The target is a methyltransferase domain-containing protein.

Target sequence: MVQGTDAAIGSAYDARAAEYVELAGAIEQMDARDAAVIAAWRDATPGRLLDAGCGPGHWTEFLGTGGREARGVDLSAEFIATARTRHPDVPFDLGTFRDLPLDGGSVGGILAWYSLIHTPPADLPEILAEFRRVLAPGGSILIGFFDGEPREPFSHAVAPAYFWSGDALAGLLTDAGFTVVSSETRGREQGEISARPHGSLVARKR

Starting nanobody, numbered sequentially along the chain: DVQLQASGGGSVQAGGSLRLSCVASQNVFSSGQVGWYRQVPGSQRERVALIEDDDINYAGSVEGRFTISRDNAKNSIYLQMNNLKPEDSAVYYCRALLWKQYWGQGTQVTVSS

This is the structural model for those sequences.
């Protein structure tokens, strides 16, 4: 069952989808440092790759470079429609992180790039458990997030969101059965889409 | 590995009908994107009919004449082609898009005037 928060977030993104796609819907609009991090992770991660919270699909297509098996999932119907139009050879599903339409152990890696920011902190363990279920043994996850005071809410342009830190996420990931491999942060430069500091974290299924 | 086997092509006079079949070696048609494409020599493959979620989409040139269907118990999709025209002559390919693209080997349809 889709929770009321998921439905509200999906509706908020559906209402703003065209605007969001124009502003942030292509690889060329993304920071080169983020592309480098995701590329390095993709290249080091064997097996199938899931883009969890794929939006208009640009990272899903990026993960599929060189014939890699990759697919995206997003709870916004408008984003999925856009993704399929823009990337007709890349597979996308409408779905929720609380119950992925995937068999246990079937995925080598999950990219969750700014896609957990709207999840209430109390619900994140449920999502991490579902991510762990679908990951193969030793499977990897890469998370991108807004670096700040963990669990602190803020008014995001689309819907309420939350800050995290590498340490706080590492705690949740460890409790969920992951081992954190790396964690990085950076401040923002003038001209970037967001003024809020960035963090990224890689973990592996224990 | 997934193998898609297309069949049912042949020669027919304008106004005639054909039914194409595509059988998969594994269940790849029950989810994701599935459909039929066609190609004439010298051109790119073009979409003919697509099932995506519960929605069915047809190219404008075949709408009303062609019907795509799916039988998940047989791991199969079909294309019923009615009122065929010479411009429908092409190699027809089935396709599944799950974790990547899977293509059938193609089946030739030739419509004579």
């Amino acid at each position: 069952m889709v929770q009321g928060t998921d439905a509200a977030i999906g509706s908020a993104y559906d209402a703003r989808a065209a605007e969001y796609v124009e502003l942030a819907g292509a690889i060329e609009q993304m920071d080169a440092r983020d592309a480098a991090v995701i590329a390095a992770w993709r290249d080091a991660t064997p097996g199938r790759l899931l883009d969890a919270g794929c939006g208009p699909g640009h990272w899903t297509e990026f993960l599929g470079t060189g014939g890699r098996e990759a697919r995206g999932v997003d709870l916004s119907a408008e984003f999925i429609a856009t993704a399929r139009t823009r990337h007709p050879d890349v597979p996308f599903d409408l779905g929720t992180f609380r119950d992925l339409p995937l068999d246990g152990g079937s995925v080598g890696g999950i990219l969750a790039w700014y896609s957990l920011i709207h999840t209430p902190p109390a619900d994140l363990p449920e999502i991490l458990a579902e991510f762990r279920r679908v990951l193969a043994p030793g499977g990897s996850i890469l998370i991108g997030f807004f670096d700040g005071e963990p669990r602190e809410p803020f008014s995001h342009a689309v819907a309420p969101a939350y800050f995290w830190s590498g340490d706080a996420l590492a705690g949740l990931l460890t409790d969920a059965g992951f081992t954190v491999v790396s964690s990085e942060t950076r401040g923002r430069e003038q001209g970037e889409i967001s003024a809020r500091p960035h963090g990224s974290l890689v973990a592996r299924k224990r | 590995d997934v193998q898609l086997q297309a069949s049912g092509g042949g020669s027919v006079q304008a106004g005639g009908s054909l039914r194409l079949s595509c059988v998969a070696s594994q269940n790849v048609f029950s989810s994701g994107q599935v459909g039929w494409y066609r190609q004439v020599p010298g051109s790119q493959r073009e979409r003919v009919a697509l099932i995506e979620d519960d929605d069915i989409n047809y190219a404008g040139s075949v709408e009303g004449r062609f019907t795509i269907s799916r039988d998940n118990a047989k791991n199969s999709i079909y294309l019923q082609m009615n009122n065929l025209k010479p411009e429908d002559s092409a190699v027809y390919y089935c396709r599944a898009l799950l974790w990547k693209q899977y293509w059938g080997q193609g089946t030739q349809v030739t419509v004579s005037s």

All structures and binding effects here are computed rather than measured, so they may be mistaken.

## Variant 1: positions 97 and 98

Under Leu97→Asn + Leu98→Phe, predicted affinity for the target goes down. In the binder's CDR3 loop, Leu97 rests against target loop residues Asp89, Val90 and Pro91, while Leu98 only grazes target Arg71 and Pro91. The variant has no reliable placement, so its contacts are unknown. Polar asparagine may suit the valine and proline poorly, but the two changes cannot be separated. The starting sequence remains the working design.

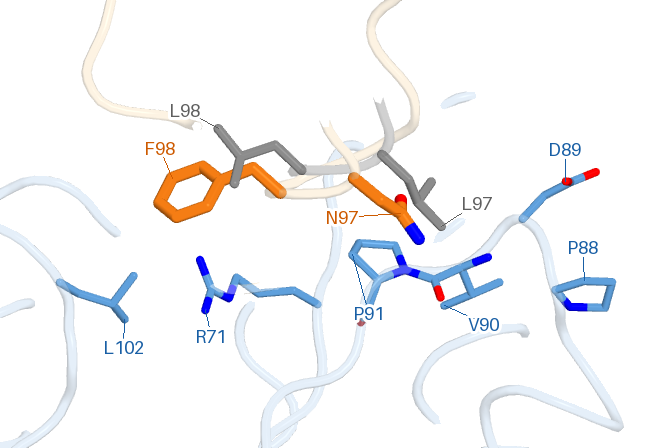
Leu97→Asn + Leu98→Phe near target Arg71, Asp89, Val90 and Pro91, with old side chains in gray, new ones in orange and target residues in blue. Throughout, dashed lines are the polar contacts of just the one model drawn; the text counts only contacts that most of the models share.

## Variant 2: position 97

Grafting Leu97→Ile onto the working design loosens its predicted grip on the target. Isoleucine keeps leucine's size and hydrophobicity but branches closer to the backbone. Its contacts are uncertain, though the loss suggests that the fit against target Asp89, Val90 and Pro91 depends on shape. Leu97 stays.

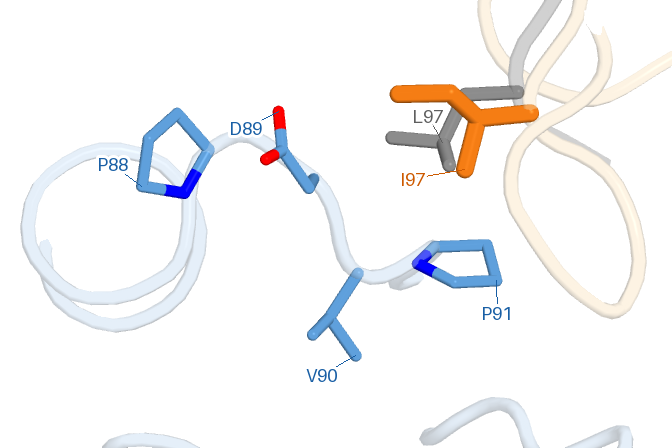
Leu97→Ile beside the target loop from Pro88 to Pro91.

## Variant 3: positions 98 and 99

Due to Leu98→Tyr + Trp99→Ile, the modelled interaction is severely undermined. In CDR3, Trp99 lies against target Arg48, Glu69, Ala70, Arg71, Leu102 and Val107, and its backbone hydrogen bonds to that of Ala70. Isoleucine offers much less surface than the indole ring, which is a plausible cause. However, the variant's binding geometry is unresolved and the tyrosine may also contribute. Neither change is kept.

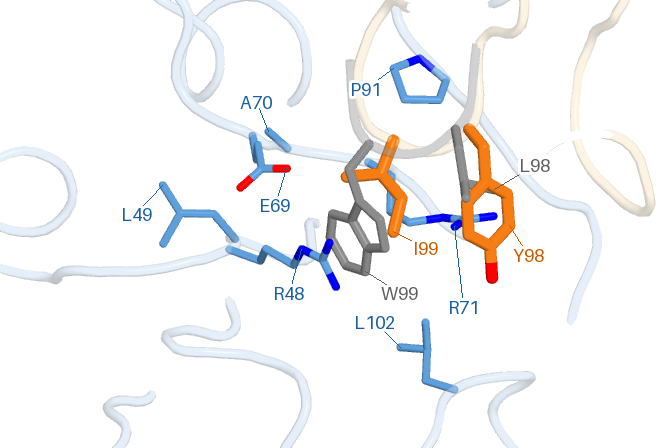
Leu98→Tyr + Trp99→Ile laid onto the working design's pose, with target Arg48, Glu69, Ala70, Arg71 and Pro91.

## Variant 4: positions 33 and 98

After Gln33→Trp + Leu98→Met, the binder is expected to lose affinity relative to the working design. Gln33, in CDR1, has no consistent target contact, and Leu98 only skims target Arg71 and Pro91. Those contacts do not explain the loss, and the variant yields no trustworthy new ones. Both changes are dropped.

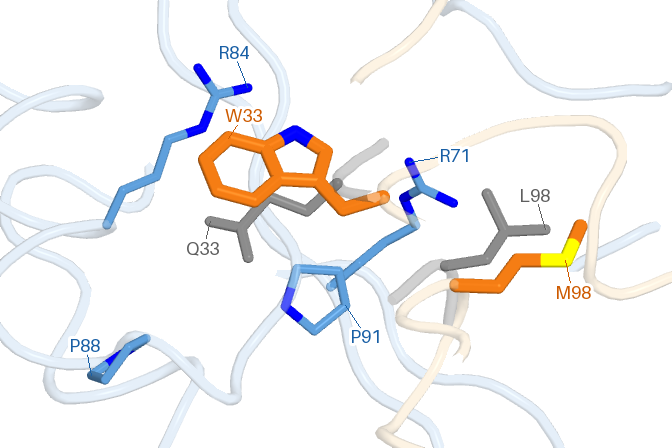
Gln33→Trp + Leu98→Met with target Arg71, Arg84, Pro88 and Pro91.

## Variant 5: position 99

Under Trp99→Leu, computed affinity falls sharply. This isolates the tryptophan, and without it the binder has no well-defined position on the target. Leucine is still hydrophobic, so the patch around target Arg48, Arg71, Leu102 and Val107 probably needs the broad, flat ring, which can lie against both arginine and aliphatic side chains. Trp99 stays.

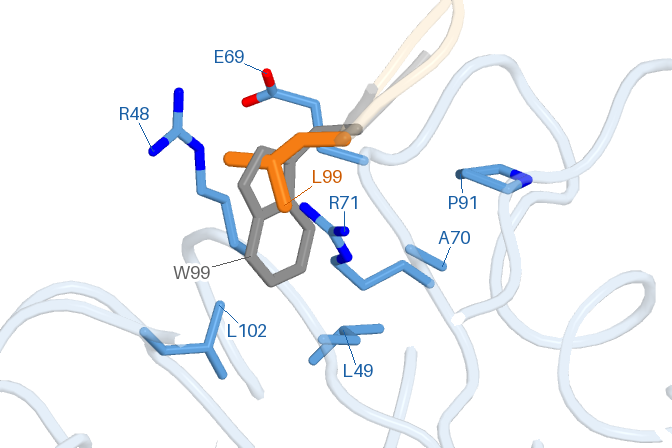
Trp99→Leu overlaid on the working design's pose, among target Arg48, Glu69, Ala70, Arg71 and Leu102.

## Variant 6: position 95

Introducing Arg95→Asn into the working design weakens its predicted hold on the target. Arg95, in CDR3, forms a salt bridge with target Asp89 and a hydrogen bond to the backbone of target Pro88. Asparagine is neutral and shorter, so it cannot form the salt bridge and may not reach the backbone, although its placement is uncertain. The change is set aside.

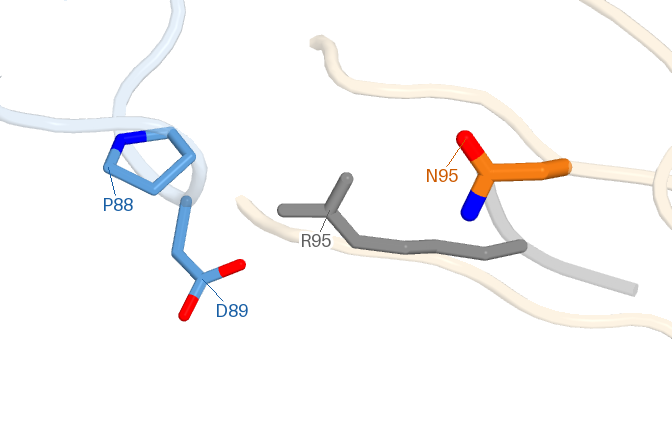
Arg95→Asn beside target Pro88 and Asp89.

## Variant 7: positions 52 and 99

Due to Glu52→Ser + Trp99→Arg, the computed interaction is undermined. Glu52, in CDR2, leans on target Arg84 and forms a salt bridge with it. Serine removes that charge, while arginine at binder position 99 would bring a positive charge close to target Arg48 and Arg71.

The loss is smaller than with Trp99→Leu alone, but with paired changes and no dependable structure, the reason is unclear. The working design is unchanged.

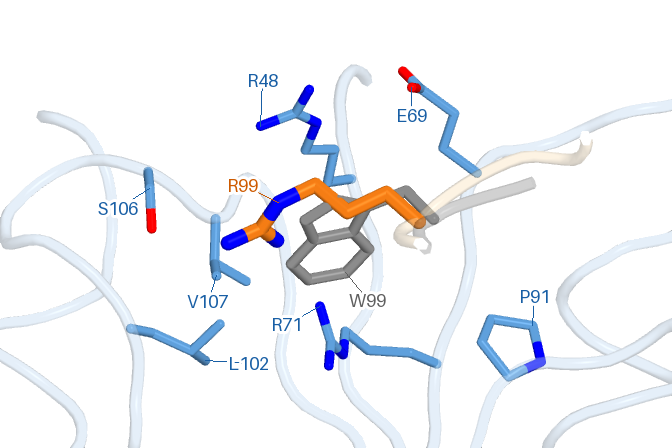
Trp99→Arg laid onto the working design's pose, near target Arg48, Glu69, Arg71, Leu102 and Val107.

## Variant 8: positions 99 and 101

After Trp99→Asp + Gln101→Lys, the binder shows a large loss in predicted affinity. Gln101, in CDR3, sits against target Asp89, so lysine could in principle pair with that acid, but the model is too uncertain to show this. Aspartate puts a small, charged group in place of the broad indole, and variant 5 suggests that losing the ring could be enough to explain the result. Neither change carries forward.

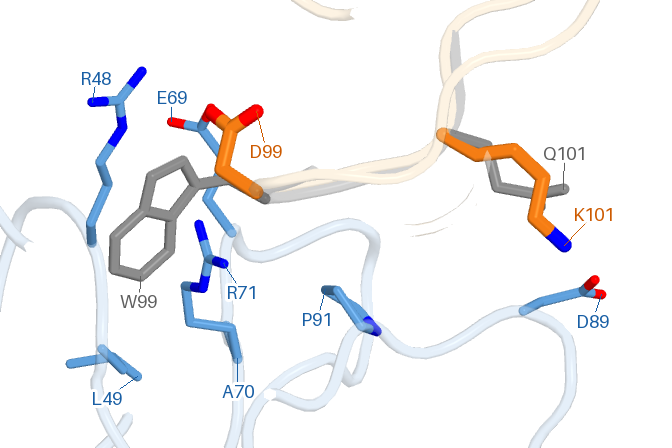
Trp99→Asp + Gln101→Lys superimposed on the working design's pose, with target Arg48, Glu69, Arg71 and Asp89.

## Variant 9: position 33

Under Gln33→Asn, modelled affinity goes down. The change keeps the amide and shortens the side chain by one carbon. Gln33 has no steady partner on the target and the variant cannot be placed reliably, so the contacts offer no explanation. Gln33 stays.

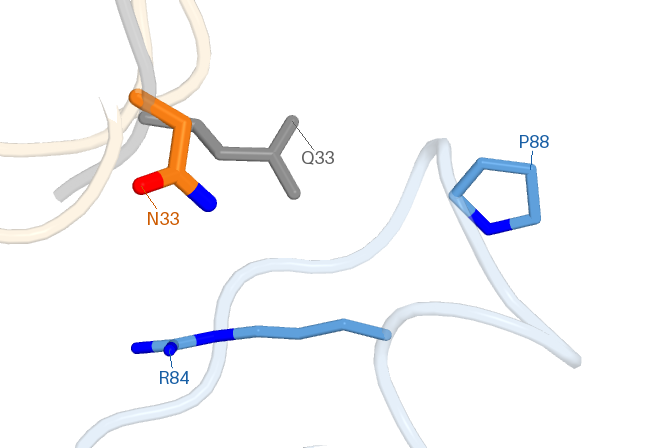
Gln33→Asn with target Arg84 and Pro88.

## Variant 10: positions 33 and 95

Grafting Gln33→His + Arg95→Lys onto the working design is predicted to loosen its grip. Lysine preserves the positive charge but lacks the branched guanidinium group, which may be what lets Arg95 engage target Asp89 and the Pro88 backbone together. The new contacts are unresolved, and changing position 33 alone has already been costly, so either change could be responsible. Both are discarded.

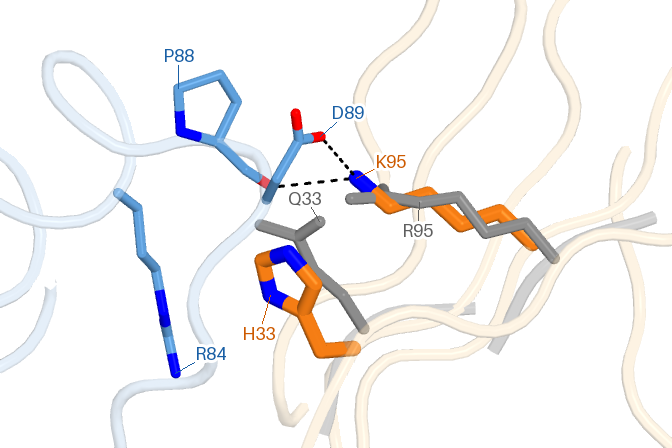
Gln33→His + Arg95→Lys near target Arg84, Pro88 and Asp89.

## Variant 11: position 98

Due to Leu98→Ala, the predicted interaction is reinforced. Alanine brushes target Arg71 and Pro91 just as leucine does, so no new contact accounts for the gain. Perhaps a small side chain lets the neighbouring binder residues Leu97 and Trp99 settle more easily. That would fit the losses with phenylalanine, tyrosine and methionine here, though each comes with a second change. Ala98 enters the working design.

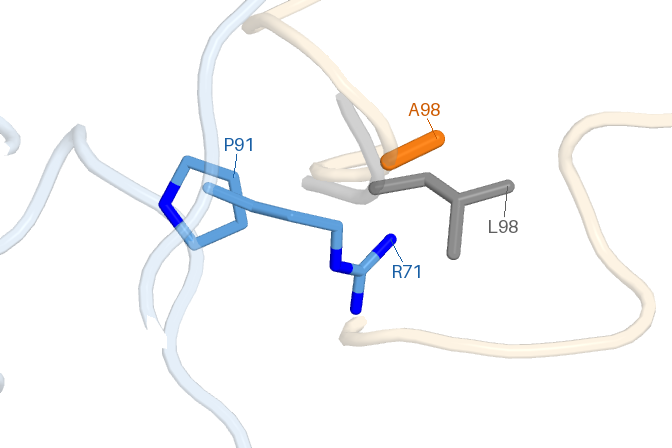
Leu98→Ala beside target Arg71 and Pro91.

## Variant 12: positions 97 and 99

After Leu97→Phe + Trp99→Leu, expected affinity is far below that of the new working design. The pair puts an aromatic ring where leucine meets target Asp89, Val90 and Pro91, and removes the one facing the patch around target Arg71. No credible binding arrangement emerges, and the aromatic and aliphatic roles appear not to be interchangeable. Neither change is kept.

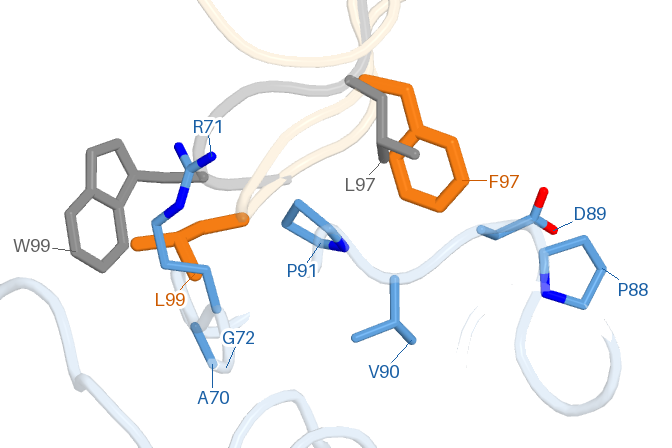
Leu97→Phe + Trp99→Leu laid onto the working design's pose, with target Ala70, Arg71, Asp89, Val90 and Pro91.

## Variant 13: position 95

Under Arg95→Gly, predicted affinity drops steeply. Glycine has no side chain to reach target Asp89 or the Pro88 backbone, and the binder's placement becomes uncertain. Glycine may also make CDR3 more flexible, which could explain a larger loss than with asparagine, though the two variants start from different working designs. Arg95 stays.

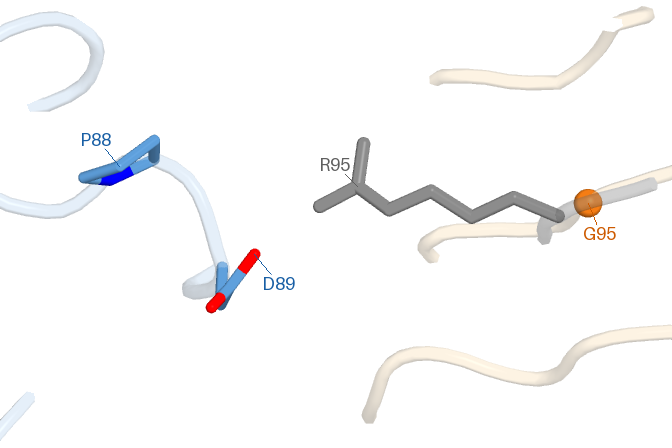
Arg95→Gly next to target Pro88 and Asp89.

## Variant 14: position 97

Placing Leu97→Phe alone on the working design greatly loosens its modelled grip. Phenylalanine is therefore costly even with binder Trp99 intact. Its contacts cannot be assigned, but the rigid ring is probably too bulky for leucine's place against target Asp89, Val90 and Pro91. The change is dropped.

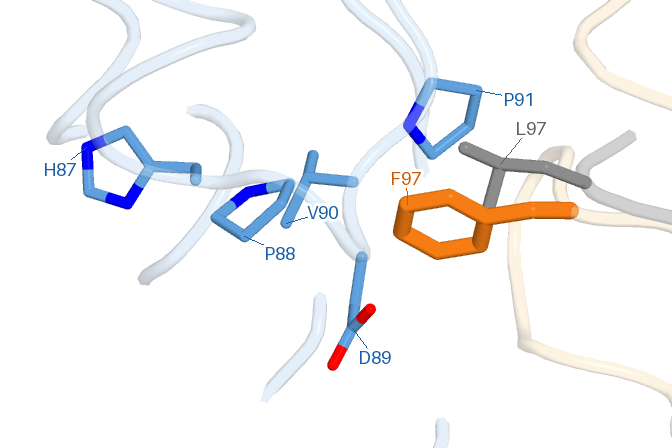
Leu97→Phe overlaid on the working design's pose, beside target residues His87 to Pro91.

## Variant 15: position 97

Due to Leu97→Tyr, the computed interaction is badly weakened. Adding a hydroxyl to the ring brings no rescue, and the binding geometry is again unsettled. Together with isoleucine and phenylalanine, this suggests that target Asp89, Val90 and Pro91 select for leucine's particular size and branching. Leu97 is retained.

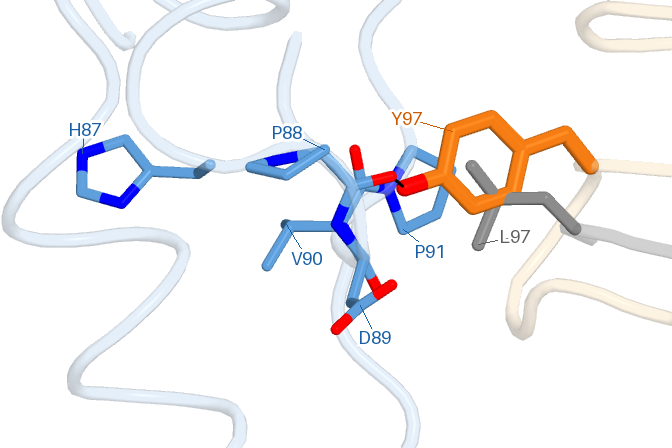
Leu97→Tyr with target His87, Pro88, Asp89, Val90 and Pro91.

## Variant 16: positions 52 and 101

After Glu52→Gln + Gln101→Pro, the binder is predicted to gain affinity over the working design. The salt bridge from Glu52 to target Arg84 gives way to a neutral glutamine resting against the same helix residue. Pro101 makes only glancing contact with target Asp89, where Gln101 sits more closely.

These contacts do not obviously explain the gain. Proline may stiffen CDR3 in a useful shape, and binder Asp53, which also pairs with target Arg84, may make a second acid unnecessary. Neither change is tested alone, and both join the working design.

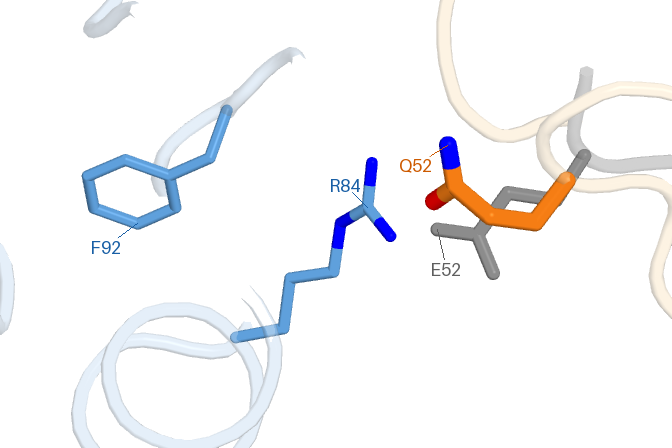
Glu52→Gln with target Arg84 and Phe92.

## Variant 17: position 32

Under Gly32→Asn, predicted affinity goes up. This CDR1 position only grazes target Arg71, both before and after. Elsewhere, the backbone hydrogen bond between binder Trp99 and target Ala70 disappears, as does a hydrogen bond from binder Tyr102 to target Glu69. The contacts leave the improvement unexplained. Asn32 is carried forward.

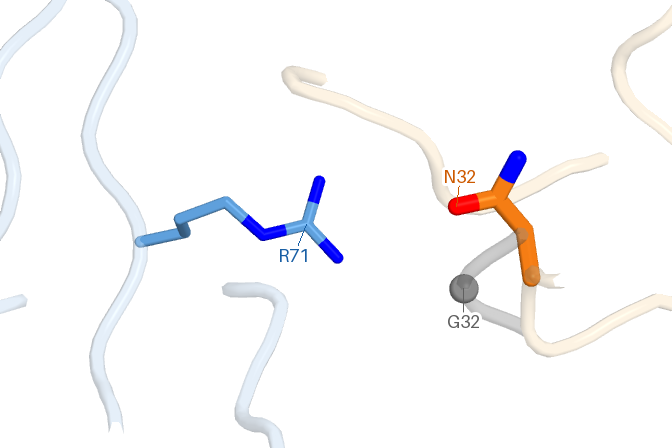
Gly32→Asn beside target Arg71.

## The resulting design

The best design is variant 17, which combines Gly32→Asn + Glu52→Gln + Leu98→Ala + Gln101→Pro. It is predicted to bind far better than the starting nanobody, and its interface is modelled with confidence.

Final sequence: DVQLQASGGGSVQAGGSLRLSCVASQNVFSSNQVGWYRQVPGSQRERVALIQDDDINYAGSVEGRFTISRDNAKNSIYLQMNNLKPEDSAVYYCRALAWKPYWGQGTQVTVSS

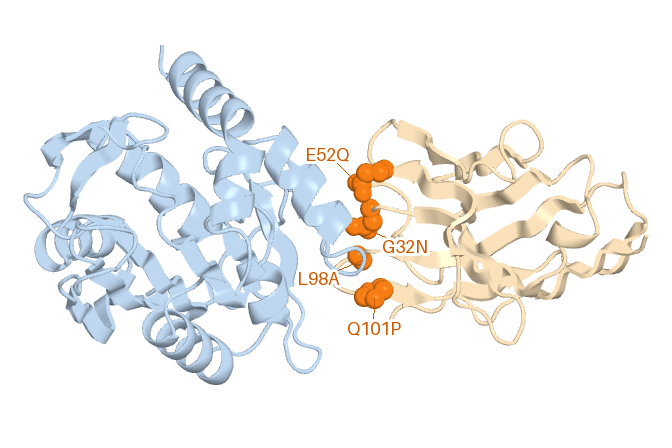
The whole final complex, with the target in pale blue, the binder in pale orange and the side chains that differ from the start as orange spheres.

## What this target wants

The predictions favor an interface carried by the binder's CDR3. Position 95 calls for arginine, long and positive, to reach target Asp89 and the Pro88 backbone. Position 97 calls for leucine against target Asp89, Val90 and Pro91. Position 99 calls for tryptophan's broad ring across target Arg48, Glu69, Ala70, Arg71, Leu102 and Val107. In CDR2, Gln52 lies against target Arg84 while Asp53, which is never varied, supplies the salt bridge.

The predicted gains come from around this core: a small alanine at 98, asparagine at 32, and glutamine at 52 together with proline at 101. The predictions favor keeping Gln33 despite its lack of steady contact, and, more tentatively, avoiding bulk at 98. They also favor avoiding short, neutral residues at 95, isoleucine or aromatic rings at 97, and smaller or charged replacements for Trp99.